# Editing a minibinder against a Corynebacterium tail assembly chaperone

The target was a tail assembly chaperone from Corynebacterium, or possibly one domain of it.

Target sequence: MALEKFHYEHGNKKISLPKFNQLPFGTMRKIRRESMEEQMFLMFELAADEKSLAVLDTMTMDEINDLVIAWQDDSGITQGES

Starting binder sequence: SEEQEIINAGAKYFKKNKERILKEAEENDKSPVTFEHKGKTYEVPLDTGKEVKRLKKSKMFSKRMIIFLLYLRFMIYLYLLLH

Here is the predicted structure of the unmutated complex.
Amino acid sequence: MALEKFHYEHGNKKISLPKFNQLPFGTMRKIRRESMEEQMFLMFELAADEKSLAVLDTMTMDEINDLVIAWQDDSGITQGES
Amino acid sequence: SEEQEIINAGAKYFKKNKERILKEAEENDKSPVTFEHKGKTYEVPLDTGKEVKRLKKSKMFSKRMIIFLLYLRFMIYLYLLLH
């Protein structure tokens, strides 16, 4: 069945990404040899749709930091307190 | 699926132990993360070398961002380990 998406709002704009724990193997295989920060940049390029990527391109690193923390927490794996 | 269960267990283990894993990755060139699921042991090499120290020195990434980058590395290698 279709996988749930992670949704994040930045200002009036929306970002949609696959749930973090449901990322495709092909994505992981393609970035396996890169540096830690390059793995993140490539992950966004491979997982985000064109509209989400355009929003990501406008964000500062502090704003990206908030997004990735929310993305990681949304996985449902660390959400036992909810 | 069984693979998804293992991935979820590994992710849960990382998030529960994230501070220790970060400290070990910063202090050691090799910092494998080992977890158990249904009686089996999985060892995920992070192979960070000096990457964590470099990222902290750059000041471009907060501690929380560095933990996320490390988590991403962990998930990449866990996926590869299972396939």
């Amino acid at each position: 069945m279709a996988l749930e998406k992670f949704h994040y709002e930045h200002g009036n704009k929306k970002i949609s990404l696959p749930k973090f724990n449901q990322l495709p193997f092909g994505t992981m295989r393609k970035i396996r040899r890169e540096s830690m920060e390059e793995q993140m940049f490539l992950m966004f390029e491979l997982a985000a749709d064109e509209k989400s990527l355009a929003v990501l391109d406008t964000m500062t690193m502090d704003e990206i930091n908030d997004l990735v923390i929310a993305w990681q927490d949304d996985s449902g794996i660390t959400q036992g307190e909810s | 699926s069984e693979e998804q269960e293992i991935i979820n267990a590994g992710a849960k283990y990382f998030k529960k132990n994230k501070e220790r894993i970060l400290k070990e990755a910063e202090e050691n060139d090799k910092s494998p993360v080992t977890f158990e699921h249904k009686g089996k042991t999985y060892e995920v090499p992070l192979d960070t070398g000096k990457e964590v120290k470099r990222l902290k020195k750059s000041k471009m990434f907060s501690k929380r961002m560095i933990i996320f980058l490390l988590y991403l590395r962990f998930m990449i290698y866990l996926y590869l380990l299972l396939h």

All structures and binding effects described here were computed, and none was measured.

1. The edits I76E and H83G together made predicted binding much weaker than for the template, the best design so far and at this point the starting binder. Binder I76, in helix 3, had nestled among target M28, I31, R32 and Q39, while H83 at the chain's end touched target F25. The variant could not be placed reliably on the target. A charge in largely greasy surroundings was a plausible cause, though the edits were not separated. Neither was kept.

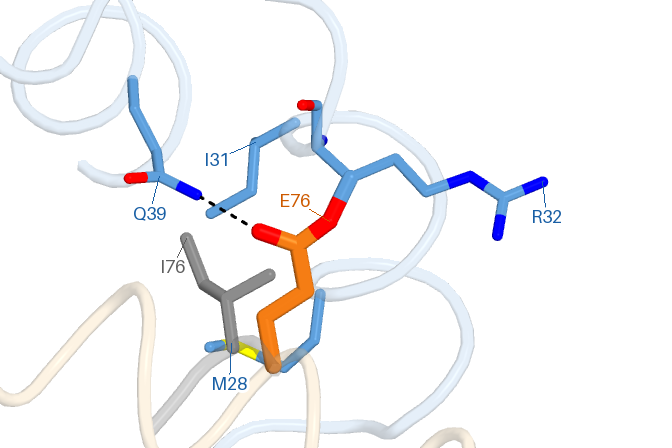
Binder edit I76E, with the old side chain in gray, the new one in orange and target M28, I31, R32 and Q39 in blue. Only one of the repeated predictions is pictured each time, with dashes for its possible hydrogen bonds; a bond that most other predictions lack is treated as absent in the text.

2. N8I, in helix 1, left predicted binding about the same. The asparagine had hydrogen-bonded to target N21 and leaned on target I77, whereas isoleucine found no lasting contact. Those interactions apparently contributed little, and the template kept N8.

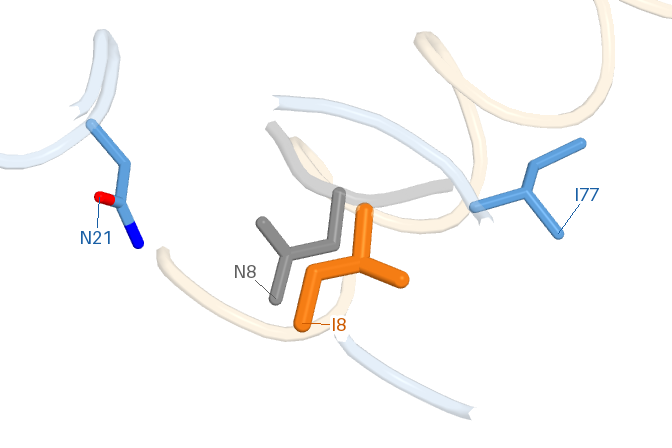
Binder edit N8I beside target N21 and I77.

3. Combining E51V with I76F was predicted to diminish binding sharply. Binder E51, in helix 2, had touched target M36 and hydrogen-bonded to its backbone, despite lying near the like charge of target E37. No trustworthy bound arrangement emerged for the variant. Losing that bond or crowding the I76 site with a ring could each have been responsible, and both edits were dropped.

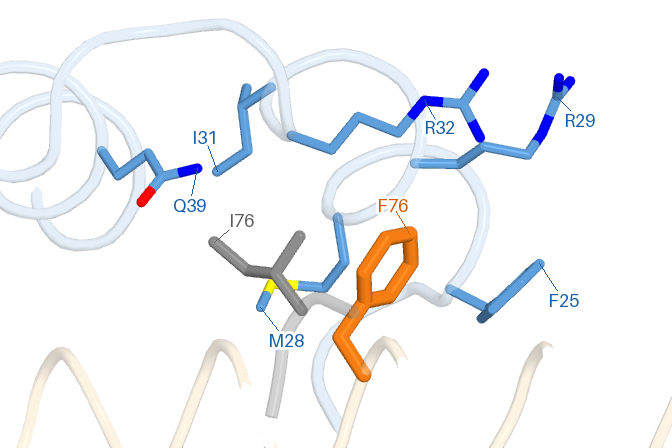
Binder edit I76F among target F25, M28, R29, I31, R32 and Q39.

4. With Y79V, late in helix 3, predicted binding was stronger. Valine preserved the contact with target M28 but gave up the tyrosine's hydrogen bond to the backbone of target N21. Binder M75 now reached N21, while binder M65 and L72 lost touch with target M40 and M43, respectively. A compact hydrophobic group may have fitted more easily beside M28, although the contacts alone did not explain the gain. This variant became the template.

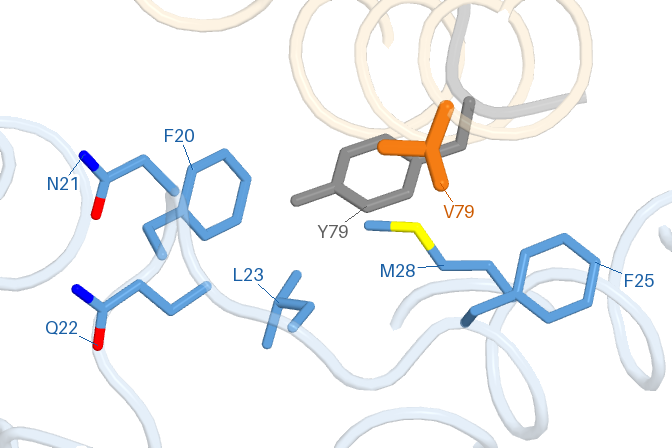
Binder edit Y79V with nearby target residues, including N21, F25 and M28.

5. L69Y, in helix 3, made predicted binding much weaker. Tyrosine met the same target residues as leucine had: M36, E37 and M40. Around it, however, binder L55 lost target M36 and binder F61 lost target E37, while other contacts formed. The larger ring probably disturbed a closely fitted patch, and L69 stayed.

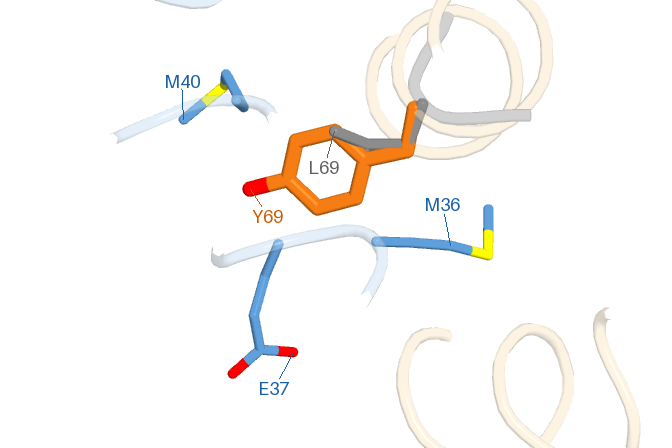
Binder edit L69Y against target M36, E37 and M40.

6. The helix 3 pair M65L and Y71H was predicted to boost binding. Methionine had rested against target I64, N65 and V68, whereas leucine made only a backbone hydrogen bond to N65. Histidine at binder position 71 stayed against target F20 and replaced simple contact with target Q72 by a hydrogen bond. A small polar ring may suit a site between an aromatic group and an amide, but neither edit could be credited alone. Both entered the template.

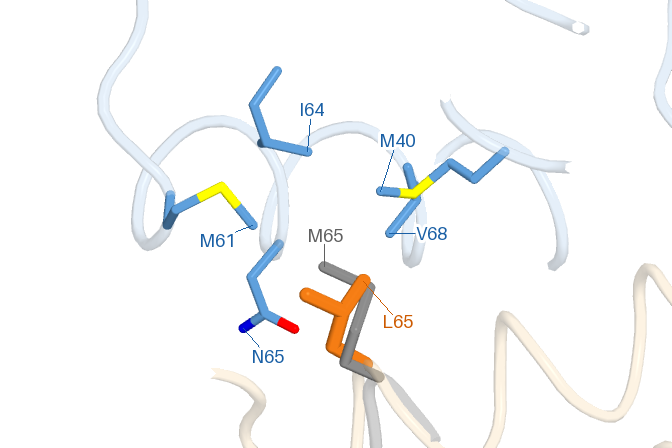
Binder edit M65L near target M40, M61, I64, N65 and V68.

7. Predicted binding was essentially unchanged by L65T. Where leucine had bonded to target N65 through its backbone, threonine both hydrogen-bonded to that residue and lay against it. This suggested that the position did not need a large hydrophobic side chain. The template retained leucine.

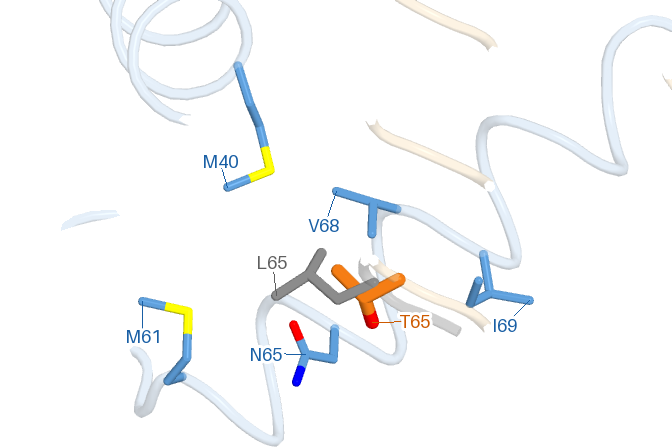
Binder edit L65T with target M40, M61, N65, V68 and I69.

8. At the same position, L65Y gave weaker predicted binding. Tyrosine spread across target M40, M61 and N65, but binder L55 and F61 parted from target M36 and E37, respectively, as they had with L69Y. The ring seemed to gain its contacts at its neighbours' expense, and the edit was discarded.

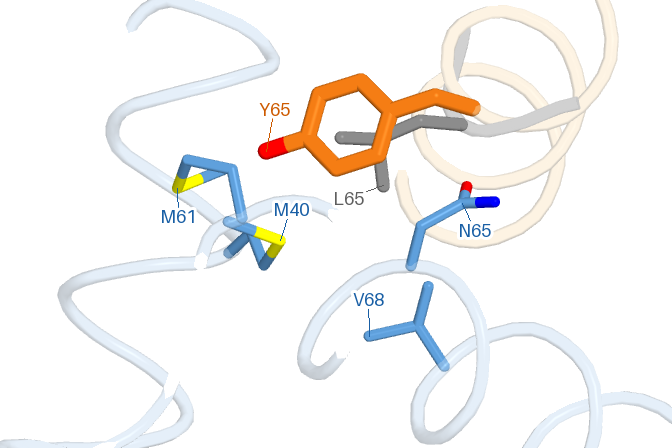
Binder edit L65Y alongside target M40, M61, N65 and V68.

9. R64I and R73Y, both in helix 3, together had little effect on predicted binding. Isoleucine kept the arginine's contact with target I69 and added target N65. Binder R73 had hydrogen-bonded to target Q39 and the backbone of target E34, while tyrosine only grazed target M36 and Q39. A gain and a loss may have cancelled, or neither may have mattered much. The template was left as it was.

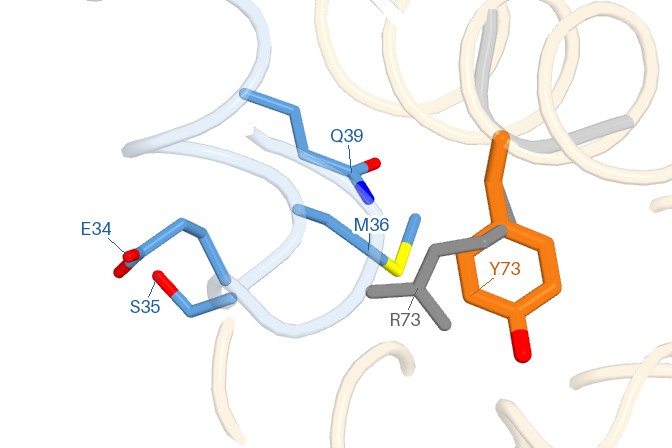
Binder edit R73Y near target E34, S35, M36 and Q39.

10. F68L, in helix 3, was predicted to diminish binding greatly. Phenylalanine had sat among target F20, M40, V68, W71 and Q72, and leucine no longer reached M40 or W71. Hydrophobicity alone appeared insufficient here, probably because a broad aromatic ring was needed to span the site. F68 was retained.

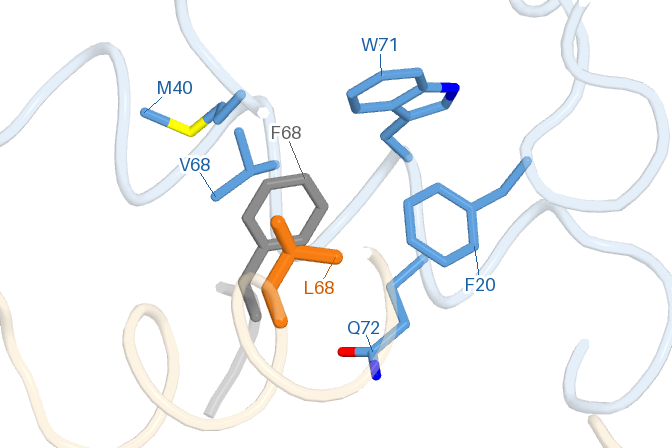
Binder edit F68L among target F20, M40, V68, W71 and Q72.

11. Predicted binding was far weaker with I76D. Aspartate still touched target M28 and R32 and formed a hydrogen bond to target Q39, but it lost the isoleucine's contact with target I31. The new bond probably could not repay the cost of stripping water from a carboxylate in a largely nonpolar site. The edit was not carried forward.

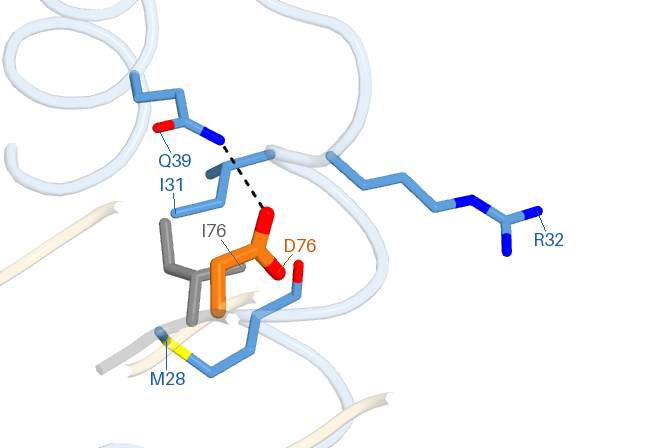
Binder edit I76D with target M28, I31, R32 and Q39.

12. K15V, in helix 1, made no appreciable difference to predicted binding. Lysine had only skimmed target Q72, D73 and I77, and valine similarly brushed target Q72 and G76. With neither side chain firmly engaged, there seemed little to gain or lose, and K15 remained.

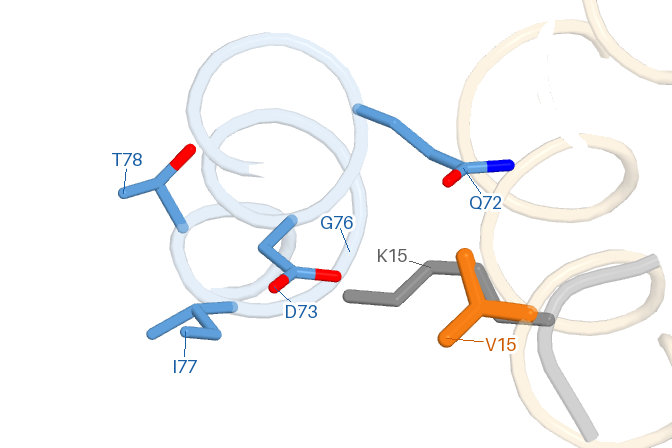
Binder edit K15V beside target Q72, D73, G76, I77 and T78.

13. The variant carrying L55F and L72F showed much weaker predicted binding. In helix 2, binder F55 added target E37 to the existing contact with M36. In helix 3, binder F72 added target L23 and M43 to F20, Q39 and M40. Wider contact evidently did not mean a better fit. One or both rings may have been too bulky, though the contacts did not reveal which. Both leucines stayed.

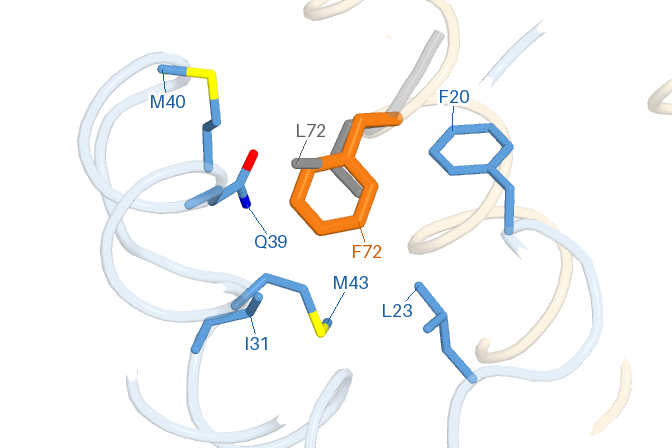
Binder edit L72F among target F20, L23, I31, Q39, M40 and M43.

14. I76Y was predicted to diminish binding severely. Tyrosine touched target M28 and R32 and hydrogen-bonded to R32, but gave up target I31 and Q39. Binder L72, V79 and L80 also lost their contacts with target M40, M28 and R29, respectively. Taken with the earlier variants at this position, this pointed to a site needing both the modest size and the nonpolar character of isoleucine, which the template kept.

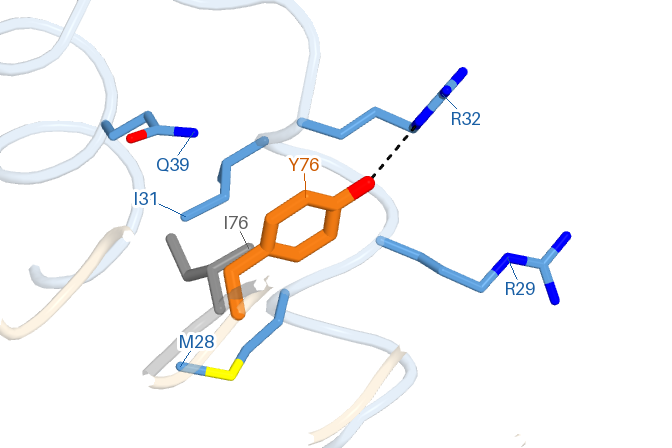
Binder edit I76Y against target M28, R29, I31, R32 and Q39.

15. With A11I, in helix 1, predicted binding became stronger. Alanine had made no persistent contact in the template, whereas isoleucine reached target F20, N21, S75 and I77. Binder N8 also settled against I77, although some helix 3 contacts lapsed. The larger branched side chain probably filled space that alanine had left empty. This variant became the template.

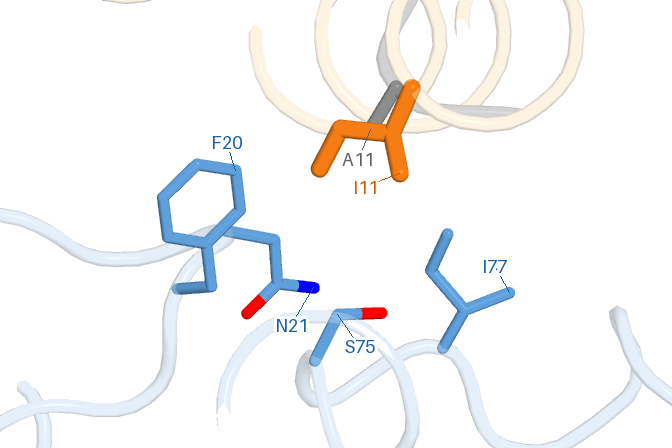
Binder edit A11I beside target F20, N21, S75 and I77.

16. Predicted binding held roughly steady with N8L. Leucine rested on target N21 but lost the asparagine's hydrogen bond to it and the contact with target I77. Meanwhile, binder Q4 hydrogen-bonded to N21 and binder K15 formed a salt bridge with target D73. As with N8I, the position seemed tolerant, and the edit was not adopted.

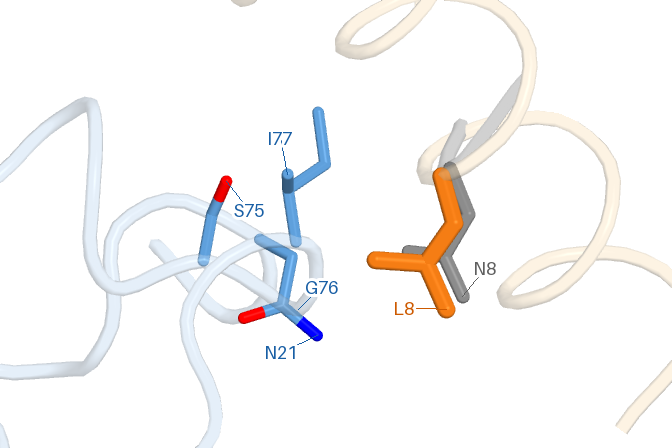
Binder edit N8L near target N21, S75, G76 and I77.

17. F68V led to weaker predicted binding. The binder's new valine touched target V68, I69 and Q72 but lacked the ring's contacts with target F20, M40 and W71, again suggesting a need for aromatic reach. The penalty was milder than for F68L, though on a different template. New hydrogen bonds from binder K15 to target Q72, D73 and S75 may have softened it. The template kept F68.

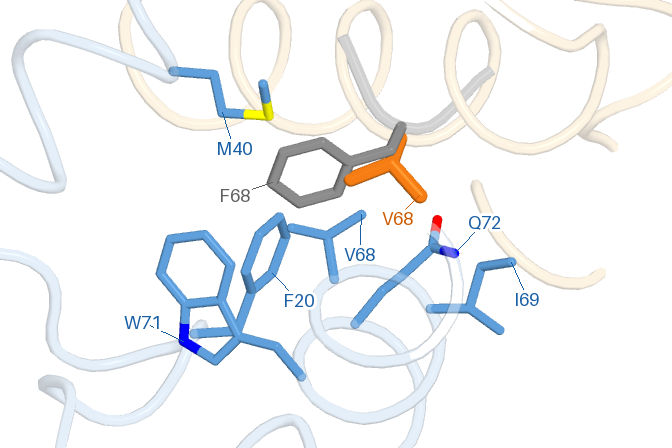
Binder edit F68V among target F20, M40, V68, I69, W71 and Q72.

The best design overall was variant 15, which carried A11I, M65L, Y71H and Y79V. Its predicted binding was much stronger than that of the starting binder, and its interface was modelled with confidence.

Final binder sequence: SEEQEIINAGIKYFKKNKERILKEAEENDKSPVTFEHKGKTYEVPLDTGKEVKRLKKSKMFSKRLIIFLLHLRFMIYLVLLLH

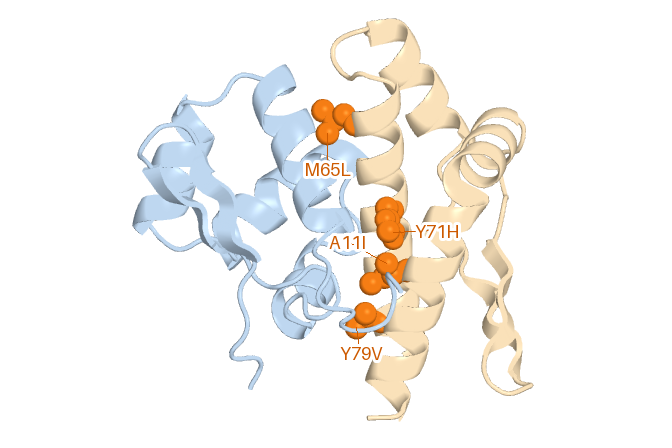
The whole final complex, with the target in pale blue, the binder in pale orange and the side chains that differ from the start as orange spheres.

Against this target, the predictions favored a closely fitted hydrophobic face on binder helix 3. The clearest preferences were phenylalanine at position 68, spanning target F20, M40 and W71; leucine at 69, against target M36, E37 and M40; and isoleucine at 76, beside target M28 and I31. Leucines at binder positions 55 and 72 were preferred to phenylalanines, though tested only as a pair.

Around that core, the predictions favored isoleucine at binder position 11, reaching toward target F20 and I77, and a compact valine at 79. Histidine at 71, hydrogen-bonded to target Q72, was favored jointly with leucine at 65, where threonine served about equally. Binder positions 8 and 15 tolerated the replacements tried, as did 64 and 73 when changed together.

The predictions argued against an acidic or aromatic residue at binder position 76, a smaller aliphatic one at 68, and tyrosine at 65 or 69. Added bulk appeared useful where there was empty space to fill, and costly where the side chains already fitted closely.